# Side-chain replacements in a nanobody against a lipoprotein carrier

The target is the outer-membrane lipoprotein carrier protein of Shewanella amazonensis.

Target sequence: DDAKELVSKLDVMQGIKANFSQKVTDQNGKLIQEGSGVIAMHQPDAFYWHLTAPDESLIVAKDNSVWVYNPFAEEVSILDMEDILKASPMALLVHRDEKRWNEYQIDRKGSCFDITPRQGVESAVDTVSVCFANNTLSDIRLTDAQGSTSHFSLSEQAAVTDADESLFQFQIPDGVSIDDQRRQ

Starting nanobody, numbered sequentially: QVQLVESGGGLVQAGGSLRLSCAASGFTFSESPMGWYRQAPGKQRELVAAIGGKGKPEYADFVEGRFTISRGNAKNTVYLQMNSLSVEDTAVYYCATRLLTDFFFIIEYWGQGTQVTVSS

All structures and binding changes here are computed predictions, not experimental observations.

## CDR2 and the hydrophobic stretch of CDR3

The first design changes the nanobody from K to H at position 54 in CDR2 and E to K at position 108 in CDR3, and is computed to be strongly unfavorable. Originally, K54 forms a salt bridge with target D179, and the E108 backbone hydrogen-bonds to target Q33. The variant cannot be placed reliably, so its contacts offer no explanation. The starting sequence remains the template, the best design so far.

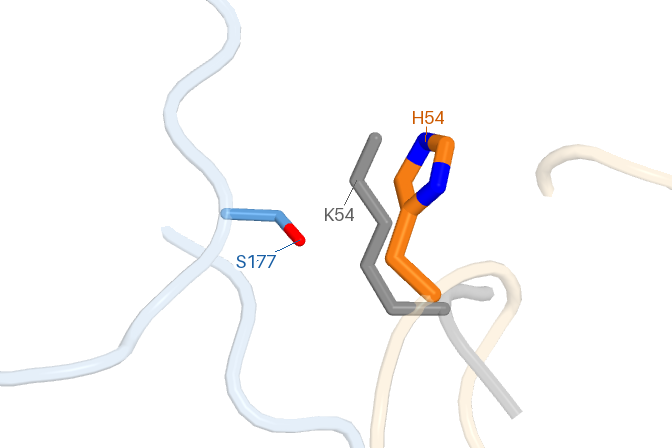
K to H at position 54 near target S177, with the old binder overlaid on the new pose (old side chain gray, new orange, target blue). Only one of the repeated predictions is pictured each time, with dashes for its possible hydrogen bonds; a bond that most other predictions lack is treated as absent in the text.

Replacing F with G at position 103 and F with S at position 105, both in CDR3, is computed to be unfavorable. F103 packs against target M90, V125 and L142, while F105 sits among hydrophobic target residues including F47, W49 and F152. Glycine only grazes the surface, and serine keeps just W49 and F152. Lost nonpolar packing is the likely cost.

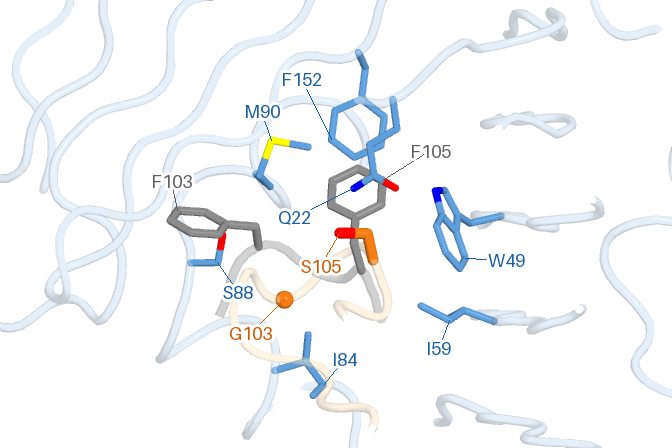
F to G at position 103 and F to S at position 105, with target W49, M90 and F152.

Changing F to Y at position 105 and I to R at nearby position 107 is computed to be neutral. Tyrosine keeps a ring against target W49 and F152 and hydrogen-bonds to target S150. Arginine trades isoleucine's glancing contacts for a salt bridge with target D144. Losses elsewhere may offset these gains, and the template stays.

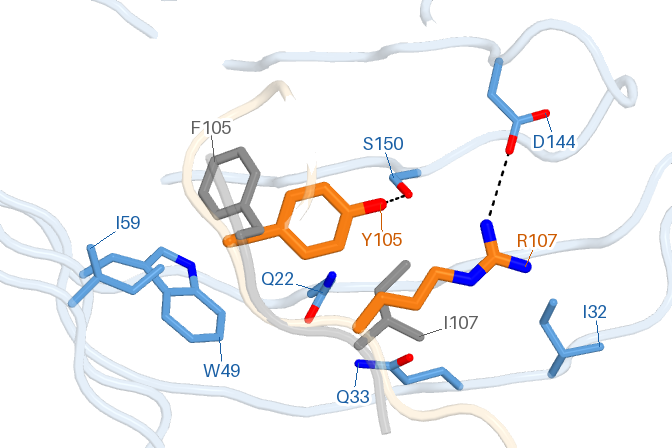
F to Y at position 105 and I to R at position 107, with target W49, D144 and S150.

Another neutral prediction comes from F to G at position 103 with I to L at position 106. Leucine retains isoleucine's packing against target W49, I59 and V68, though not S57, while glycine again makes little contact. Neither is kept, but the ring at 103 appears dispensable.

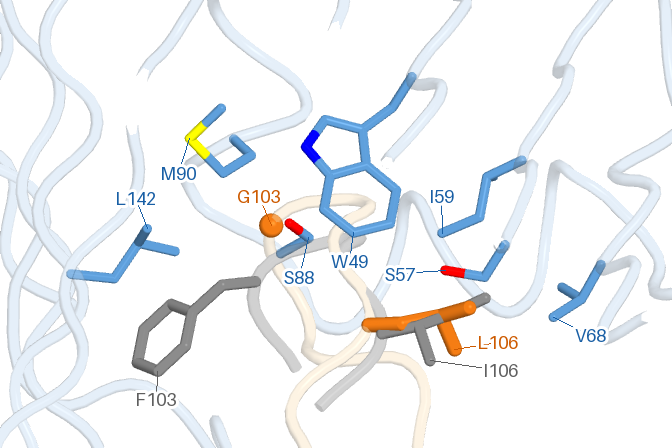
F to G at position 103 and I to L at position 106, with target W49, I59, V68 and M90.

## Around target D55 and D179

Combining E to R at position 31 in CDR1 with E to T at position 108 is computed to be favorable. Where E31 hardly reaches the target, R31 forms a salt bridge with its D179 and rests against its Q181. T108 keeps the backbone bond to target Q33 while removing a negative charge near target D55. Either could help on this acidic surface, and both enter the template.

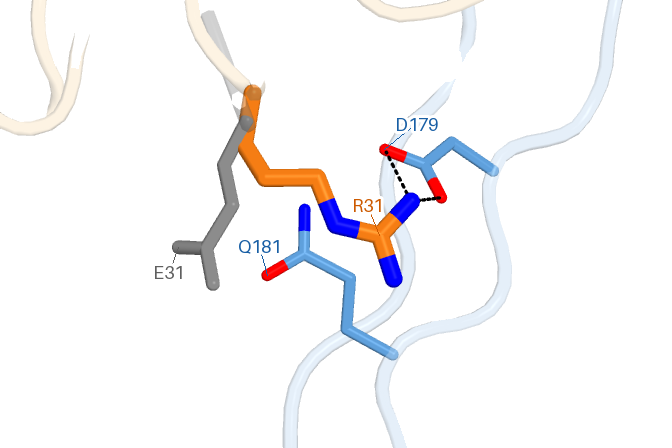
E to R at position 31, with target D179 and Q181.

The next design, P to L at position 33 in CDR1 and D to A at position 102 in CDR3, is computed to be unfavorable. Leucine exchanges proline's contact with target F72 for N70 and A73. Alanine touches target S88 but lacks the backbone hydrogen bond that D102 makes there. The whole nanobody shifts, and the cost cannot be assigned to one replacement.

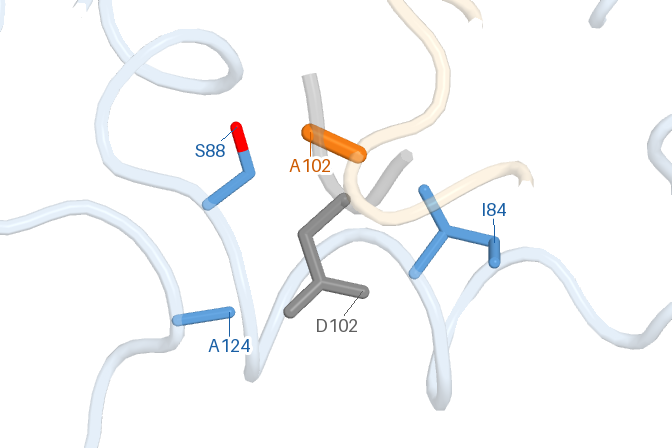
D to A at position 102, with target I84, S88 and A124.

Within CDR3, R to L at position 98 with F to D at position 105 is computed to be unfavorable. Leucine still touches target F72 but loses arginine's salt bridge to target D55 and the surrounding hydrogen bonds. Aspartate hydrogen-bonds to target Q22 and S150, yet puts a charge where a ring lay against target W49 and F152. Both plausibly hurt.

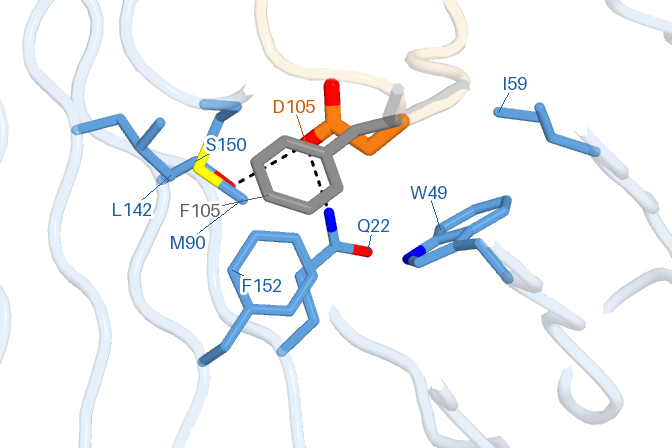
F to D at position 105, with target Q22, W49, S150 and F152.

Pairing K to W at position 54 with D to Y at position 102 is computed to be unfavorable. Tryptophan spreads beyond lysine's contacts onto target S177 and I178, and tyrosine adds target A87. However, binder R31 loses its salt bridge, and binder P33 and Y37 leave target F72, which may outweigh the added packing.

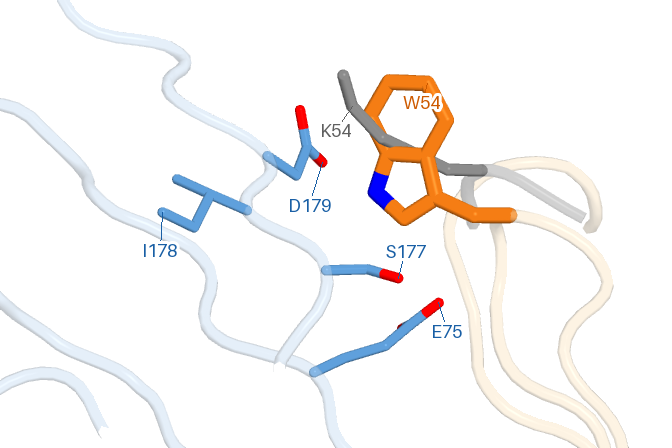
K to W at position 54, with target E75, S177, I178 and D179.

## Target F72 to E75 and the loops facing it

On its own, E to N at position 58 in CDR2 is computed to be favorable. Glutamate lies against target E74, another acid. Asparagine keeps that contact without the charge and hydrogen-bonds to the backbone of target F72, which probably explains the gain. The template takes on N58.

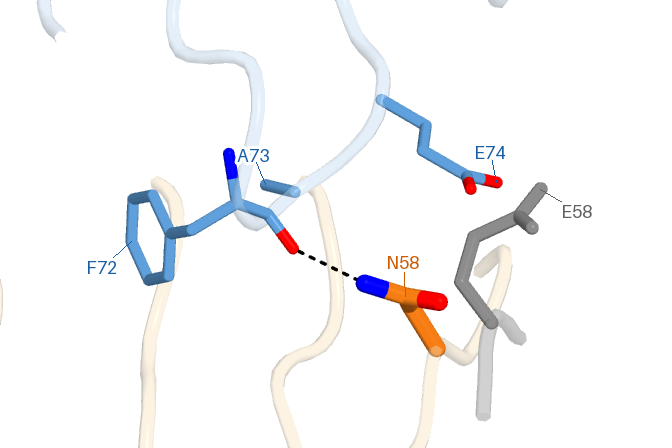
E to N at position 58, with target F72, A73 and E74.

K to R at position 54 is computed to make no appreciable difference. Arginine turns lysine's packing against target D179 into a salt bridge, but binder L100 loses contact with target I84. Either positive side chain seems to suit the site, and lysine stays.

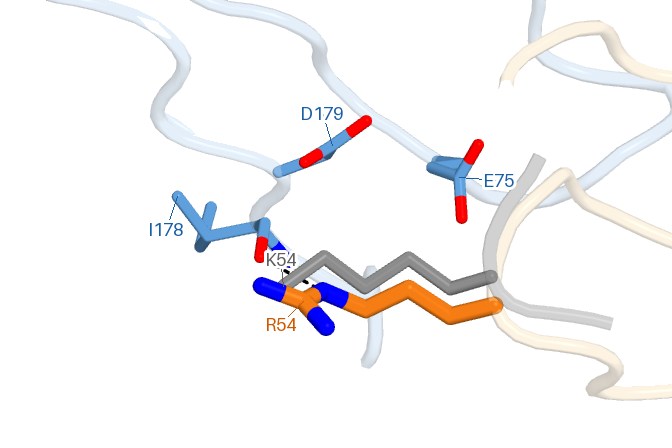
K to R at position 54, with target E75, I178 and D179.

A design with G to A at position 52 in CDR2 and F to G at position 103 is computed to be favorable. Alanine's methyl group settles against target E75, which glycine only brushes. Position 103 gives up its current packing against target P89, V125 and V128. The methyl may fill a small gap, but neither replacement is tested alone, and both carry forward.

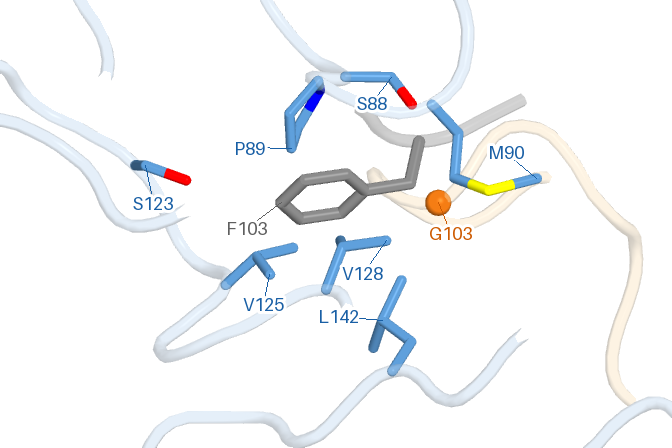
F to G at position 103, with target P89, M90, V125 and V128.

Changing R to F at position 98 is computed to be strongly unfavorable. The ring preserves contact with target F72 but loses arginine's contact with target D55 and backbone bond to target N70. As with leucine earlier, a nonpolar group seems a poor substitute for a positive charge beside this acid.

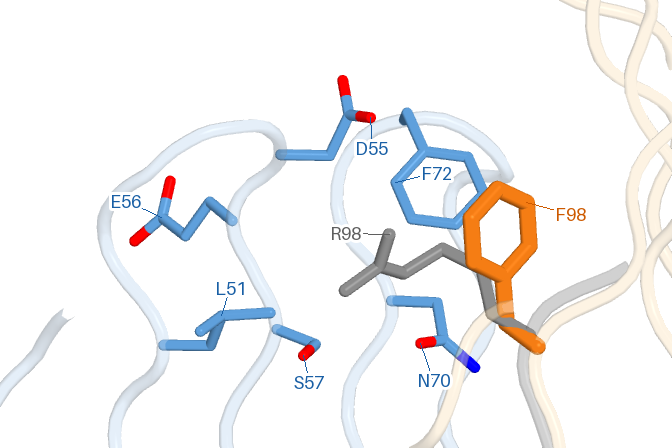
R to F at position 98, with target D55, E56, N70 and F72.

## The edges of the interface

In CDR2, K to N at position 56 is computed to be neutral. Lysine hydrogen-bonds to the backbone of target G175, whereas the shorter asparagine merely skims target S177. That bond appears to matter little, and the template is unchanged.

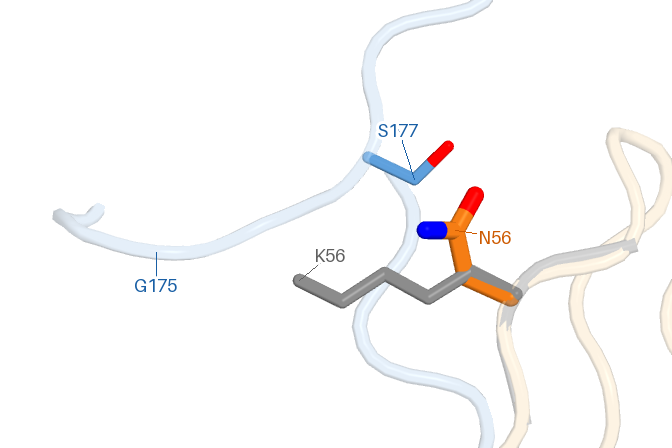
K to N at position 56, with target G175 and S177.

Together, R to L at position 31 and G to T at position 103 are computed to leave binding about the same. Leucine forfeits the salt bridge with target D179, while threonine packs against target L142, which glycine scarcely reaches. The effects may cancel or both be small, and neither replacement is kept.

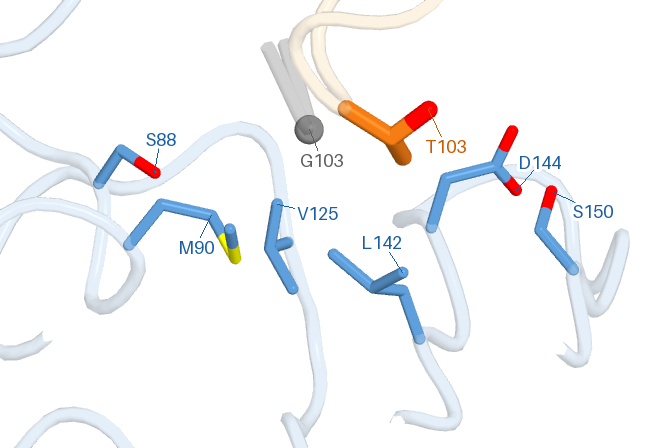
G to T at position 103, with target M90, V125 and L142.

I to Q at position 107 is computed to be favorable and joins the template. Both side chains make only faint contact with target V24 and Q33, so the contacts do not explain the gain. A polar amide may simply suit a loosely packed position.

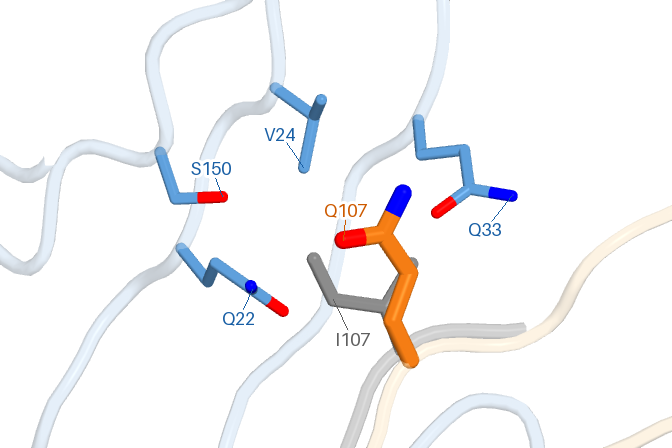
I to Q at position 107, with target Q22, V24, Q33 and S150.

## The interface as a whole

The best design carries R31, A52, N58, G103, Q107 and T108. It is computed to be strongly favorable relative to the start, with a confidently predicted interface.

Its sequence: QVQLVESGGGLVQAGGSLRLSCAASGFTFSRSPMGWYRQAPGKQRELVAAIAGKGKPNYADFVEGRFTISRGNAKNTVYLQMNSLSVEDTAVYYCATRLLTDGFFIQTYWGQGTQVTVSS

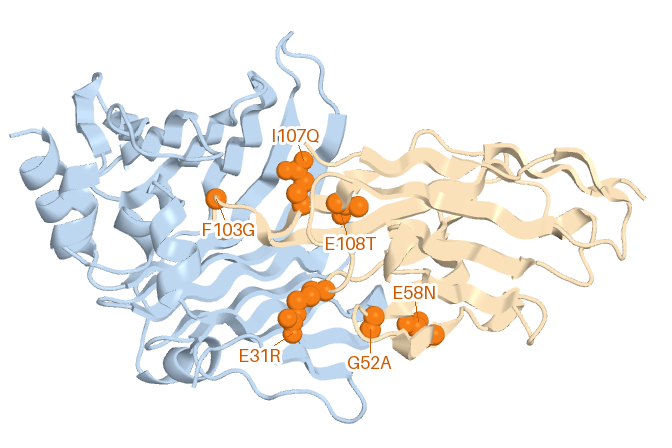
The final complex, with the target pale blue, the binder pale orange and side chains that differ from the start as orange spheres.

The predictions favor a hydrophobic CDR3 core, with binder L100, F104, F105 and I106 covering target F47, W49, I59, I84 and F152. An aromatic ring at 105 and an aliphatic chain at 106 appear suitable, while 103 needs no bulk. Binder P33, Y37, L47 and A50 surround target F72, and R98, beside target D55, is the most clearly needed side chain tested.

Around that core, the predictions favor asparagine at 58, glutamine at 107 and lysine or arginine at 54. Support for R31, A52 and T108 comes only from paired replacements. The modelled results argue against acids facing the target's acids, a nonpolar residue at 98, small polar or charged residues at 105, and added bulk that disturbs packing around target F72.